Interviewer: An arginine juts from a helix in the middle of this site, between an aromatic patch and more charged side chains. What are the proteins?

Designer: The target is a RidA family protein from Nocardioides, and the binder is a 92-residue minibinder. All structures and binding effects here come from prediction, with no laboratory measurement behind them.

Interviewer: The target sequence is: MPTTAPRSDPARVSPVATAGRAAISDVSGLASLGQTHAVRVGRQVFISGQLGLGEDGRLVGADDCYAQSVQCFRNVEAILRAAGGQLTDVVKLVCYLTDQANAKAYAEARGTFLDQLPATTAVVVQELLLPGALLELDVTAVLPDPDHTPES

The starting binder is: GPEVRTYTARYKREGVDIVADIEITIYDDESITDISADFVDLNGKKRFVFARAKVKRSDFDDPNVSREAMAALAAEQALAKFQAKLDEVLAQ

Backbone model:
Amino acid sequence: MPTTAPRSDPARVSPVATAGRAAISDVSGLASLGQTHAVRVGRQVFISGQLGLGEDGRLVGADDCYAQSVQCFRNVEAILRAAGGQLTDVVKLVCYLTDQANAKAYAEARGTFLDQLPATTAVVVQELLLPGALLELDVTAVLPDPDHTPES
Amino acid sequence: GPEVRTYTARYKREGVDIVADIEITIYDDESITDISADFVDLNGKKRFVFARAKVKRSDFDDPNVSREAMAALAAEQALAKFQAKLDEVLAQ
């Protein structure tokens, strides 16, 4: 029984590219500091830790966890749009807080952006690497399969 | 990708001039409006107000509702939420 092996894409392929793997580095609305914002592997999108940094690369909302949380989610959304997805594609969300007192502000912002919660974890850590950062988000998304019939 | 439109709205509340940034994102089947303002109140306190509204094509009886109509409704809903939150923050 003949099977057709997947064809190599005939488009320009980087000599170092791994099939189904792409870095997402240029995202409108995020600072362009030469960093990788996400790596897409097939339908999976692994988003680098997001801090409340605006387009100018500066932390928003000094001492304001709600403001920083809003910015983190807007950054995640922009990264997902660049990867071909949207916030409803988030399947795992890990939040690192620097103070338990900020958990409510984070949860309020999260509820504004996510209609349904993904698998989620929130923990308090001693500090984050960016001075003044009150939270950091670690996000994984799975994009829809355009050729797959959804399960009911 | 989606169409993104940005606007500025100006408010005066209790003697404070507030400039809100509005971002409207328009997909084929939904529209999202974000409104944010970062300002200093009369007591010198830094304040932040944010509201989001999302409207889906499925929220309308007409399956052929225009992208403009979805965007307009999302903007209307976000504005109402923003103004309510602004009043709440300033009452604190």

We begin with binder changes D34Y, F48H and R52N. D34 pairs with that arginine, target R74, and F48 rests on target Y66, A67 and V70. R52 pairs with target E77 and lies against T112 and F113. Does the variant match, exceed or fall short of the start?

Designer: It falls far short in the prediction, with no reliable placement on the target. Removing salt bridges and a hydrophobic contact together may be too much.

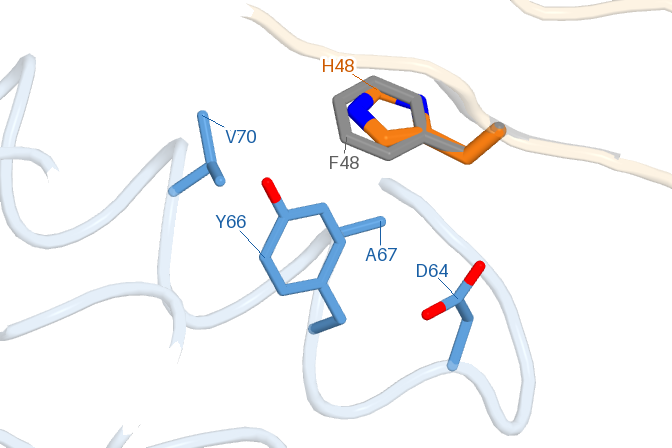
F48H overlaid on the earlier pose near target Y66, A67 and V70, with the old side chain gray, the new one orange and target residues blue. Throughout, dashed lines are the polar contacts of just the one model drawn; only those that persist from model to model count as bonds in the text.

Interviewer: Is the binder improved by E30K, S36E and F50A? E30 and S36 graze target Q86 and R74 respectively, while F50 covers V70, T112 and F113.

Designer: It appears not; predicted binding worsens sharply, and the pose is uncertain. Alanine probably leaves that nonpolar patch uncovered.

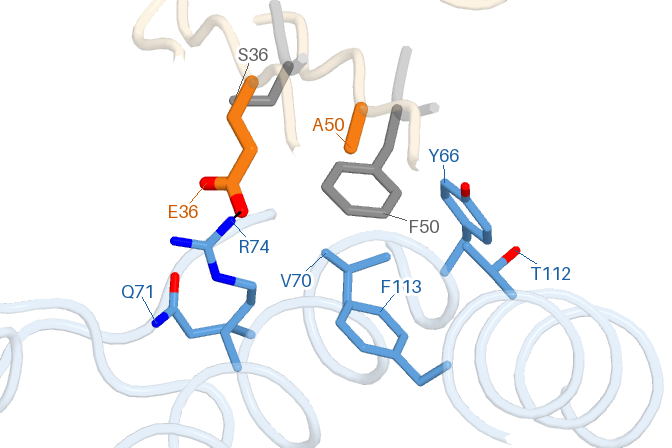
F50A and S36E beside target V70, R74, T112 and F113.

Interviewer: E23 forms a salt bridge with target R74. Would E23Q, with E30A and F48N, be a step backward?

Designer: Yes, modelled binding is far worse, again without a trustworthy pose. Glutamine lacks the charge, and asparagine seems too small and polar for F48's patch.

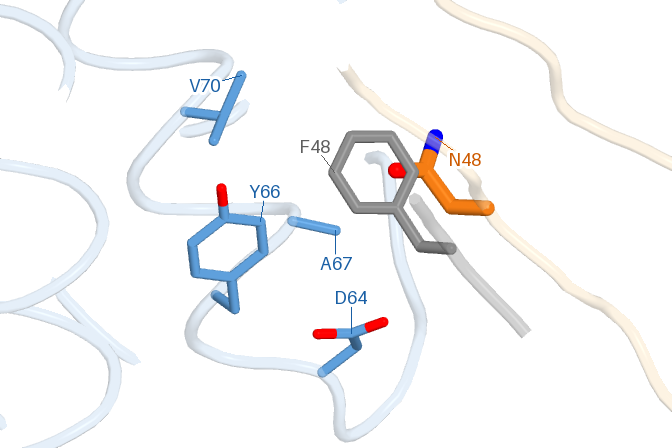
F48N beside target Y66, A67 and V70.

Interviewer: T25 brushes target R81, and Y27 leans on it. Does T25A with Y27W and F48W make a poorer binder?

Designer: Yes, much poorer in the prediction. Both tryptophans keep their predecessors' partners, but A25 has no stable contact and the binder shifts, with E30 now pairing with target R81. The larger rings may force that move.

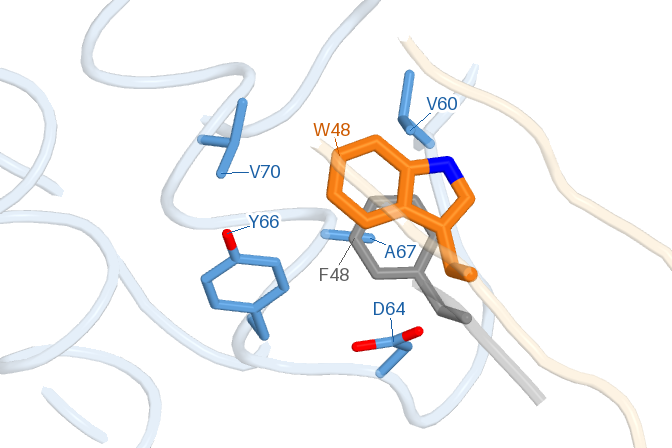
F48W beside target Y66, A67 and V70.

Interviewer: E23H and F50L replace a partner of target R74 and the ring over V70, T112 and F113. How do they compare with the start?

Designer: Predicted binding falls well short. The binder moves, H23 merely rests against R74, and L50 loses V70 despite a backbone hydrogen bond to target Y66. New salt bridges to R81 apparently cannot compensate.

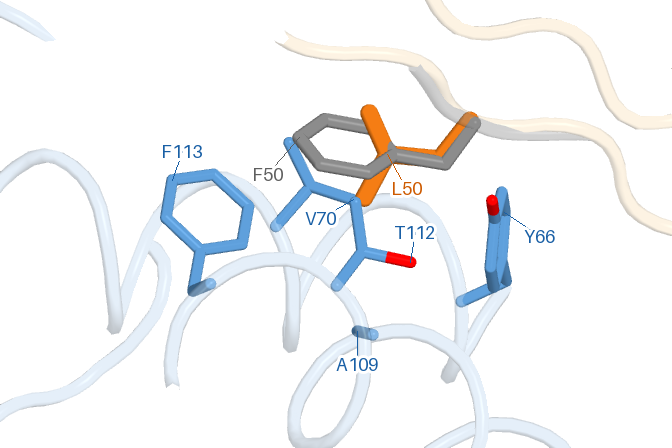
F50L near target Y66, V70, T112 and F113, with the old binder overlaid on the new pose.

Interviewer: V4I, R10S and D21E alter positions with no lasting target contact. Do they improve the binder?

Designer: It appears so; predicted binding improves, and this becomes the current lead. I4 just reaches target R81, and Y27 gains a hydrogen bond to it, while S10 and E21 stay clear. A better fit around R81 may help, though no single change can take the credit.

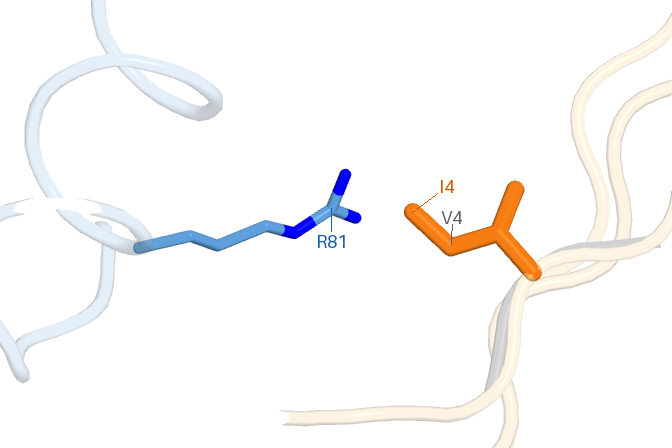
V4I beside target R81, with the old binder overlaid on the new pose.

Interviewer: In the current lead, T25 lies against target R81 and hydrogen-bonds to it, and F48 still covers Y66, A67 and V70. Would T25S with F48L be a setback?

Designer: Yes, a large predicted one. S25 keeps only the hydrogen bond, L48 keeps the same neighbours, and D34 loses its bridge to target R74. Smaller side chains may seat the binder less snugly.

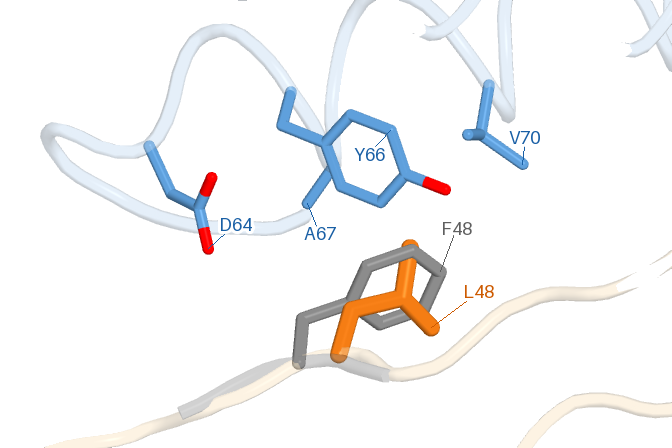
F48L beside target Y66, A67 and V70.

Interviewer: I32 skims target E77. Is a variant combining I32Q, E23Q and F48M poorer than the current lead?

Designer: Yes, far poorer as modelled. Q32 and M48 keep the old contacts, but neither Q23 nor D34 pairs with target R74. Leaving that charge unmatched is a plausible cost.

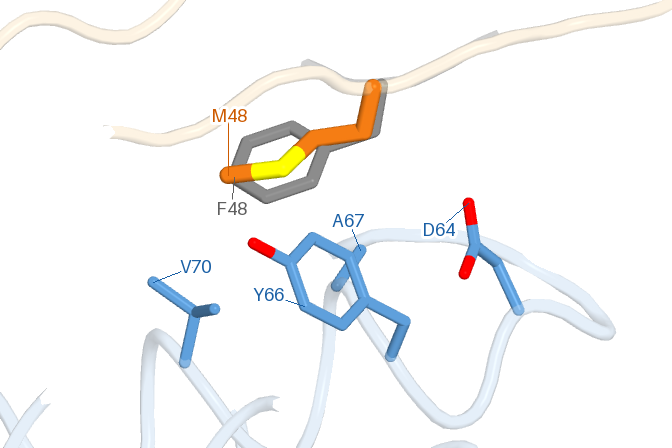
F48M beside target Y66, A67 and V70.

Interviewer: Take T25V, beside target R81, and D38S, at a position with no steady contact. Do they match, exceed or trail the current lead?

Designer: They exceed it in the prediction, and both carry forward into the current lead. V25 gives up the hydrogen bond but still presses against R81, and S38 stays off the target. Threonine-sized valine may suit the arginine's nonpolar stem, though D38S could contribute.

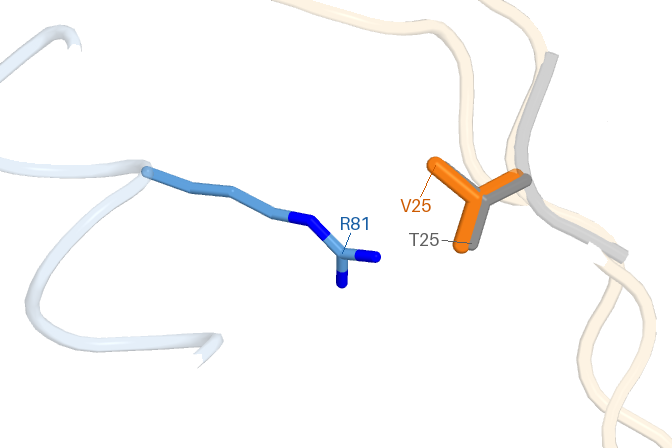
T25V beside target R81.

Interviewer: E23 pairs with target R74, and K54 with target D115. Do E23R and K54F help?

Designer: It appears not; computed binding drops steeply. R23 sits near target R74 and R81, which probably repel it, and F54 touches D115 without answering its charge.

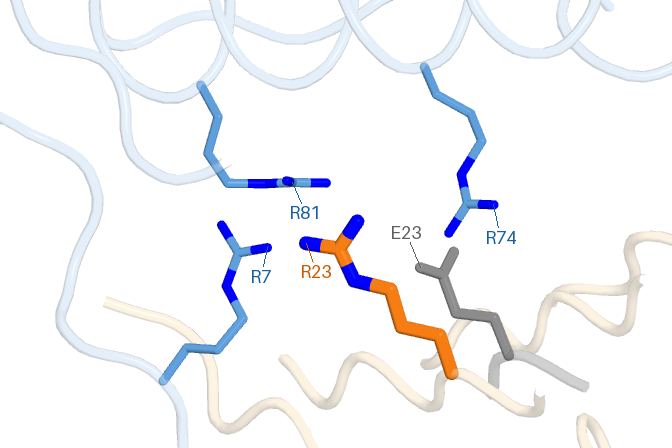
E23R beside target R74 and R81.

Interviewer: E30 grazes target Q86, F50 now spans Y66, V70, T112 and F113, and K54 pairs with D115. Would E30K, F50Y and K54R be a step backward?

Designer: Yes, predicted binding is far worse. K30 hydrogen-bonds to Q86, and R54 keeps D115 while bonding to the F113 backbone. However, Y50 loses Y66, the bridges to target R74 vanish, and so does Y27's bond to R81. Those losses seem to outweigh the gains.

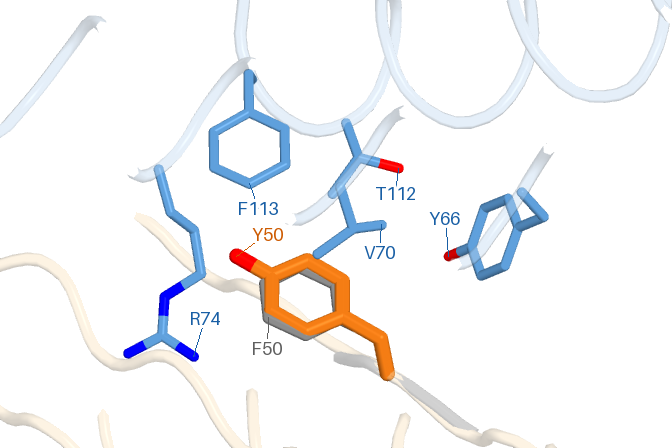
F50Y beside target Y66, V70, R74, T112 and F113.

Interviewer: P2 lightly touches target R81. R52 pairs with E77 and rests on F113, close to R81's like charge. Do P2E and R52W give a poorer binder?

Designer: Yes, much poorer by prediction, with no dependable pose. Tryptophan cannot form the bridge to E77 and may crowd the spot.

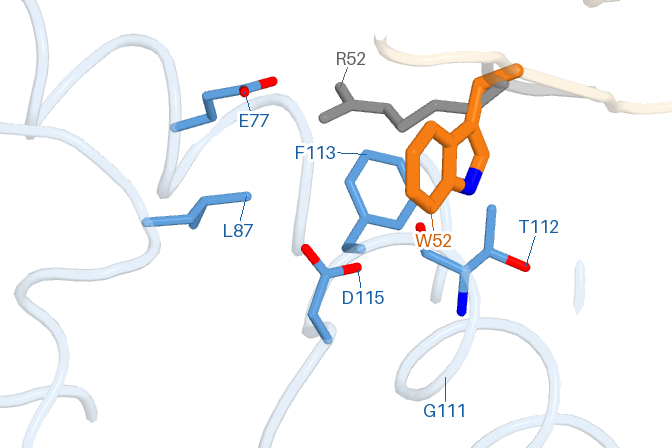
R52W overlaid on the earlier pose near target E77, T112 and F113.

Interviewer: F50 and R52 both touch target F113. Where do F50L and R52K stand against the current lead?

Designer: Far below it in the prediction, and the placement is unresolved. Lysine keeps the charge, so the loss could reflect the missing ring, arginine's broader tip, or both.

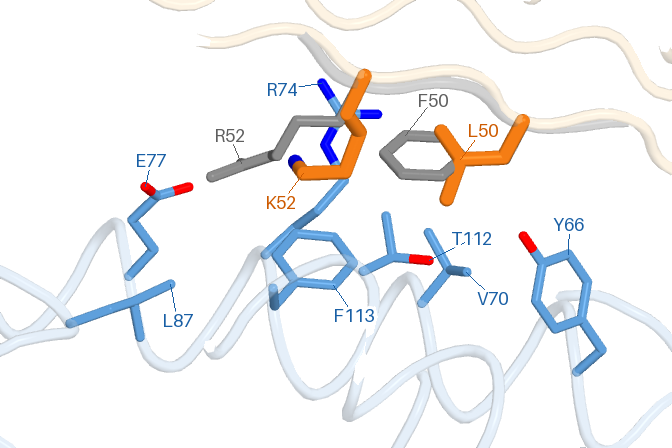
F50L and R52K overlaid on the earlier pose near target V70, E77 and F113.

Interviewer: Is the binder improved by V25D, D34W and F48I, replacing contacts with target R81, R74 and the Y66 patch respectively?

Designer: It appears not; modelled binding worsens greatly, and no convincing pose emerges. An acid beside R81 apparently cannot offset giving up a salt bridge and F48's flat ring.

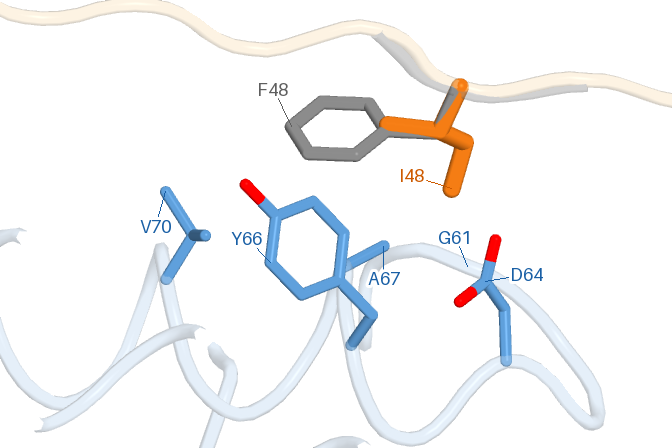
F48I overlaid on the earlier pose near target Y66, A67 and V70.

Interviewer: Would V25L, D34Y and R52L set it back? The old residues meet target R81, R74 and E77 respectively.

Designer: Yes, severely in the prediction. L25 loses R81, Y34 lies on R74 and hydrogen-bonds to E77, and L52 rests on T112 and F113. K54 swaps target D115 for E77. The new contacts seem poor substitutes for the original charge pairs.

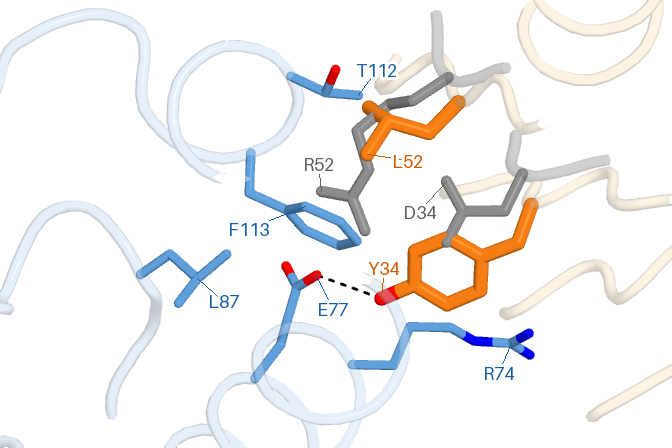
R52L and D34Y beside target R74, E77, T112 and F113.

Interviewer: E23D shortens the acid facing target R74, and F50M replaces the ring spanning Y66, V70, T112 and F113. Is that a poorer binder?

Designer: Yes, far poorer as computed. The binder shifts, M50 keeps only T112 and F113, and neither D23 nor D34 bridges to R74, although S36 hydrogen-bonds to it. Aspartate may simply be too short at position 23.

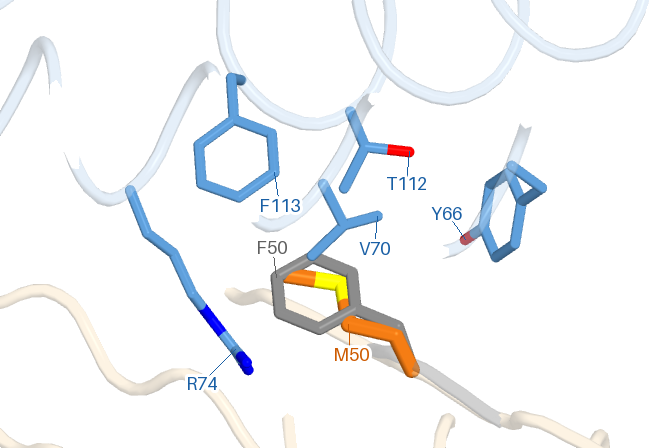
F50M near target Y66, V70, T112 and F113, with the old binder overlaid on the new pose.

Interviewer: Which design is best overall?

Designer: The one carrying V4I, R10S, D21E, T25V and D38S. It is predicted to bind far better than the start, with a confidently modelled interface.

Its sequence is: GPEIRTYTASYKREGVDIVAEIEIVIYDDESITDISASFVDLNGKKRFVFARAKVKRSDFDDPNVSREAMAALAAEQALAKFQAKLDEVLAQ

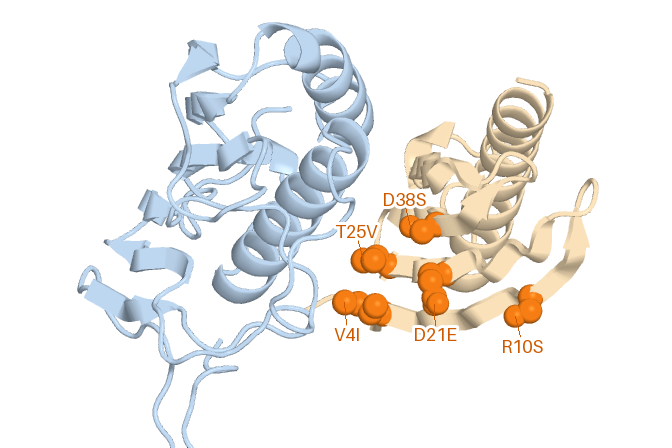
The final complex, with the target pale blue, the binder pale orange and side chains that differ from the start as orange spheres.

Interviewer: What does this target want from a binder?

Designer: The predictions favor phenylalanine at binder position 48, over target Y66, A67 and V70, and at 50, over Y66, V70, T112 and F113. They favor matched charges alongside: E23 and D34 for target R74, R52 for target E77, and K54 for target D115. Target R81 seems best served by compact valine at 25 and a hydrogen-bonding tyrosine at 27.

They argue against replacing either phenylalanine, even with another aromatic, against neutralizing, reversing or shortening the acid at 23, and against trading the central salt bridges for packing. Changes always came in groups, so each preference is an inference, but both predicted gains came from modest changes that spared the central contacts.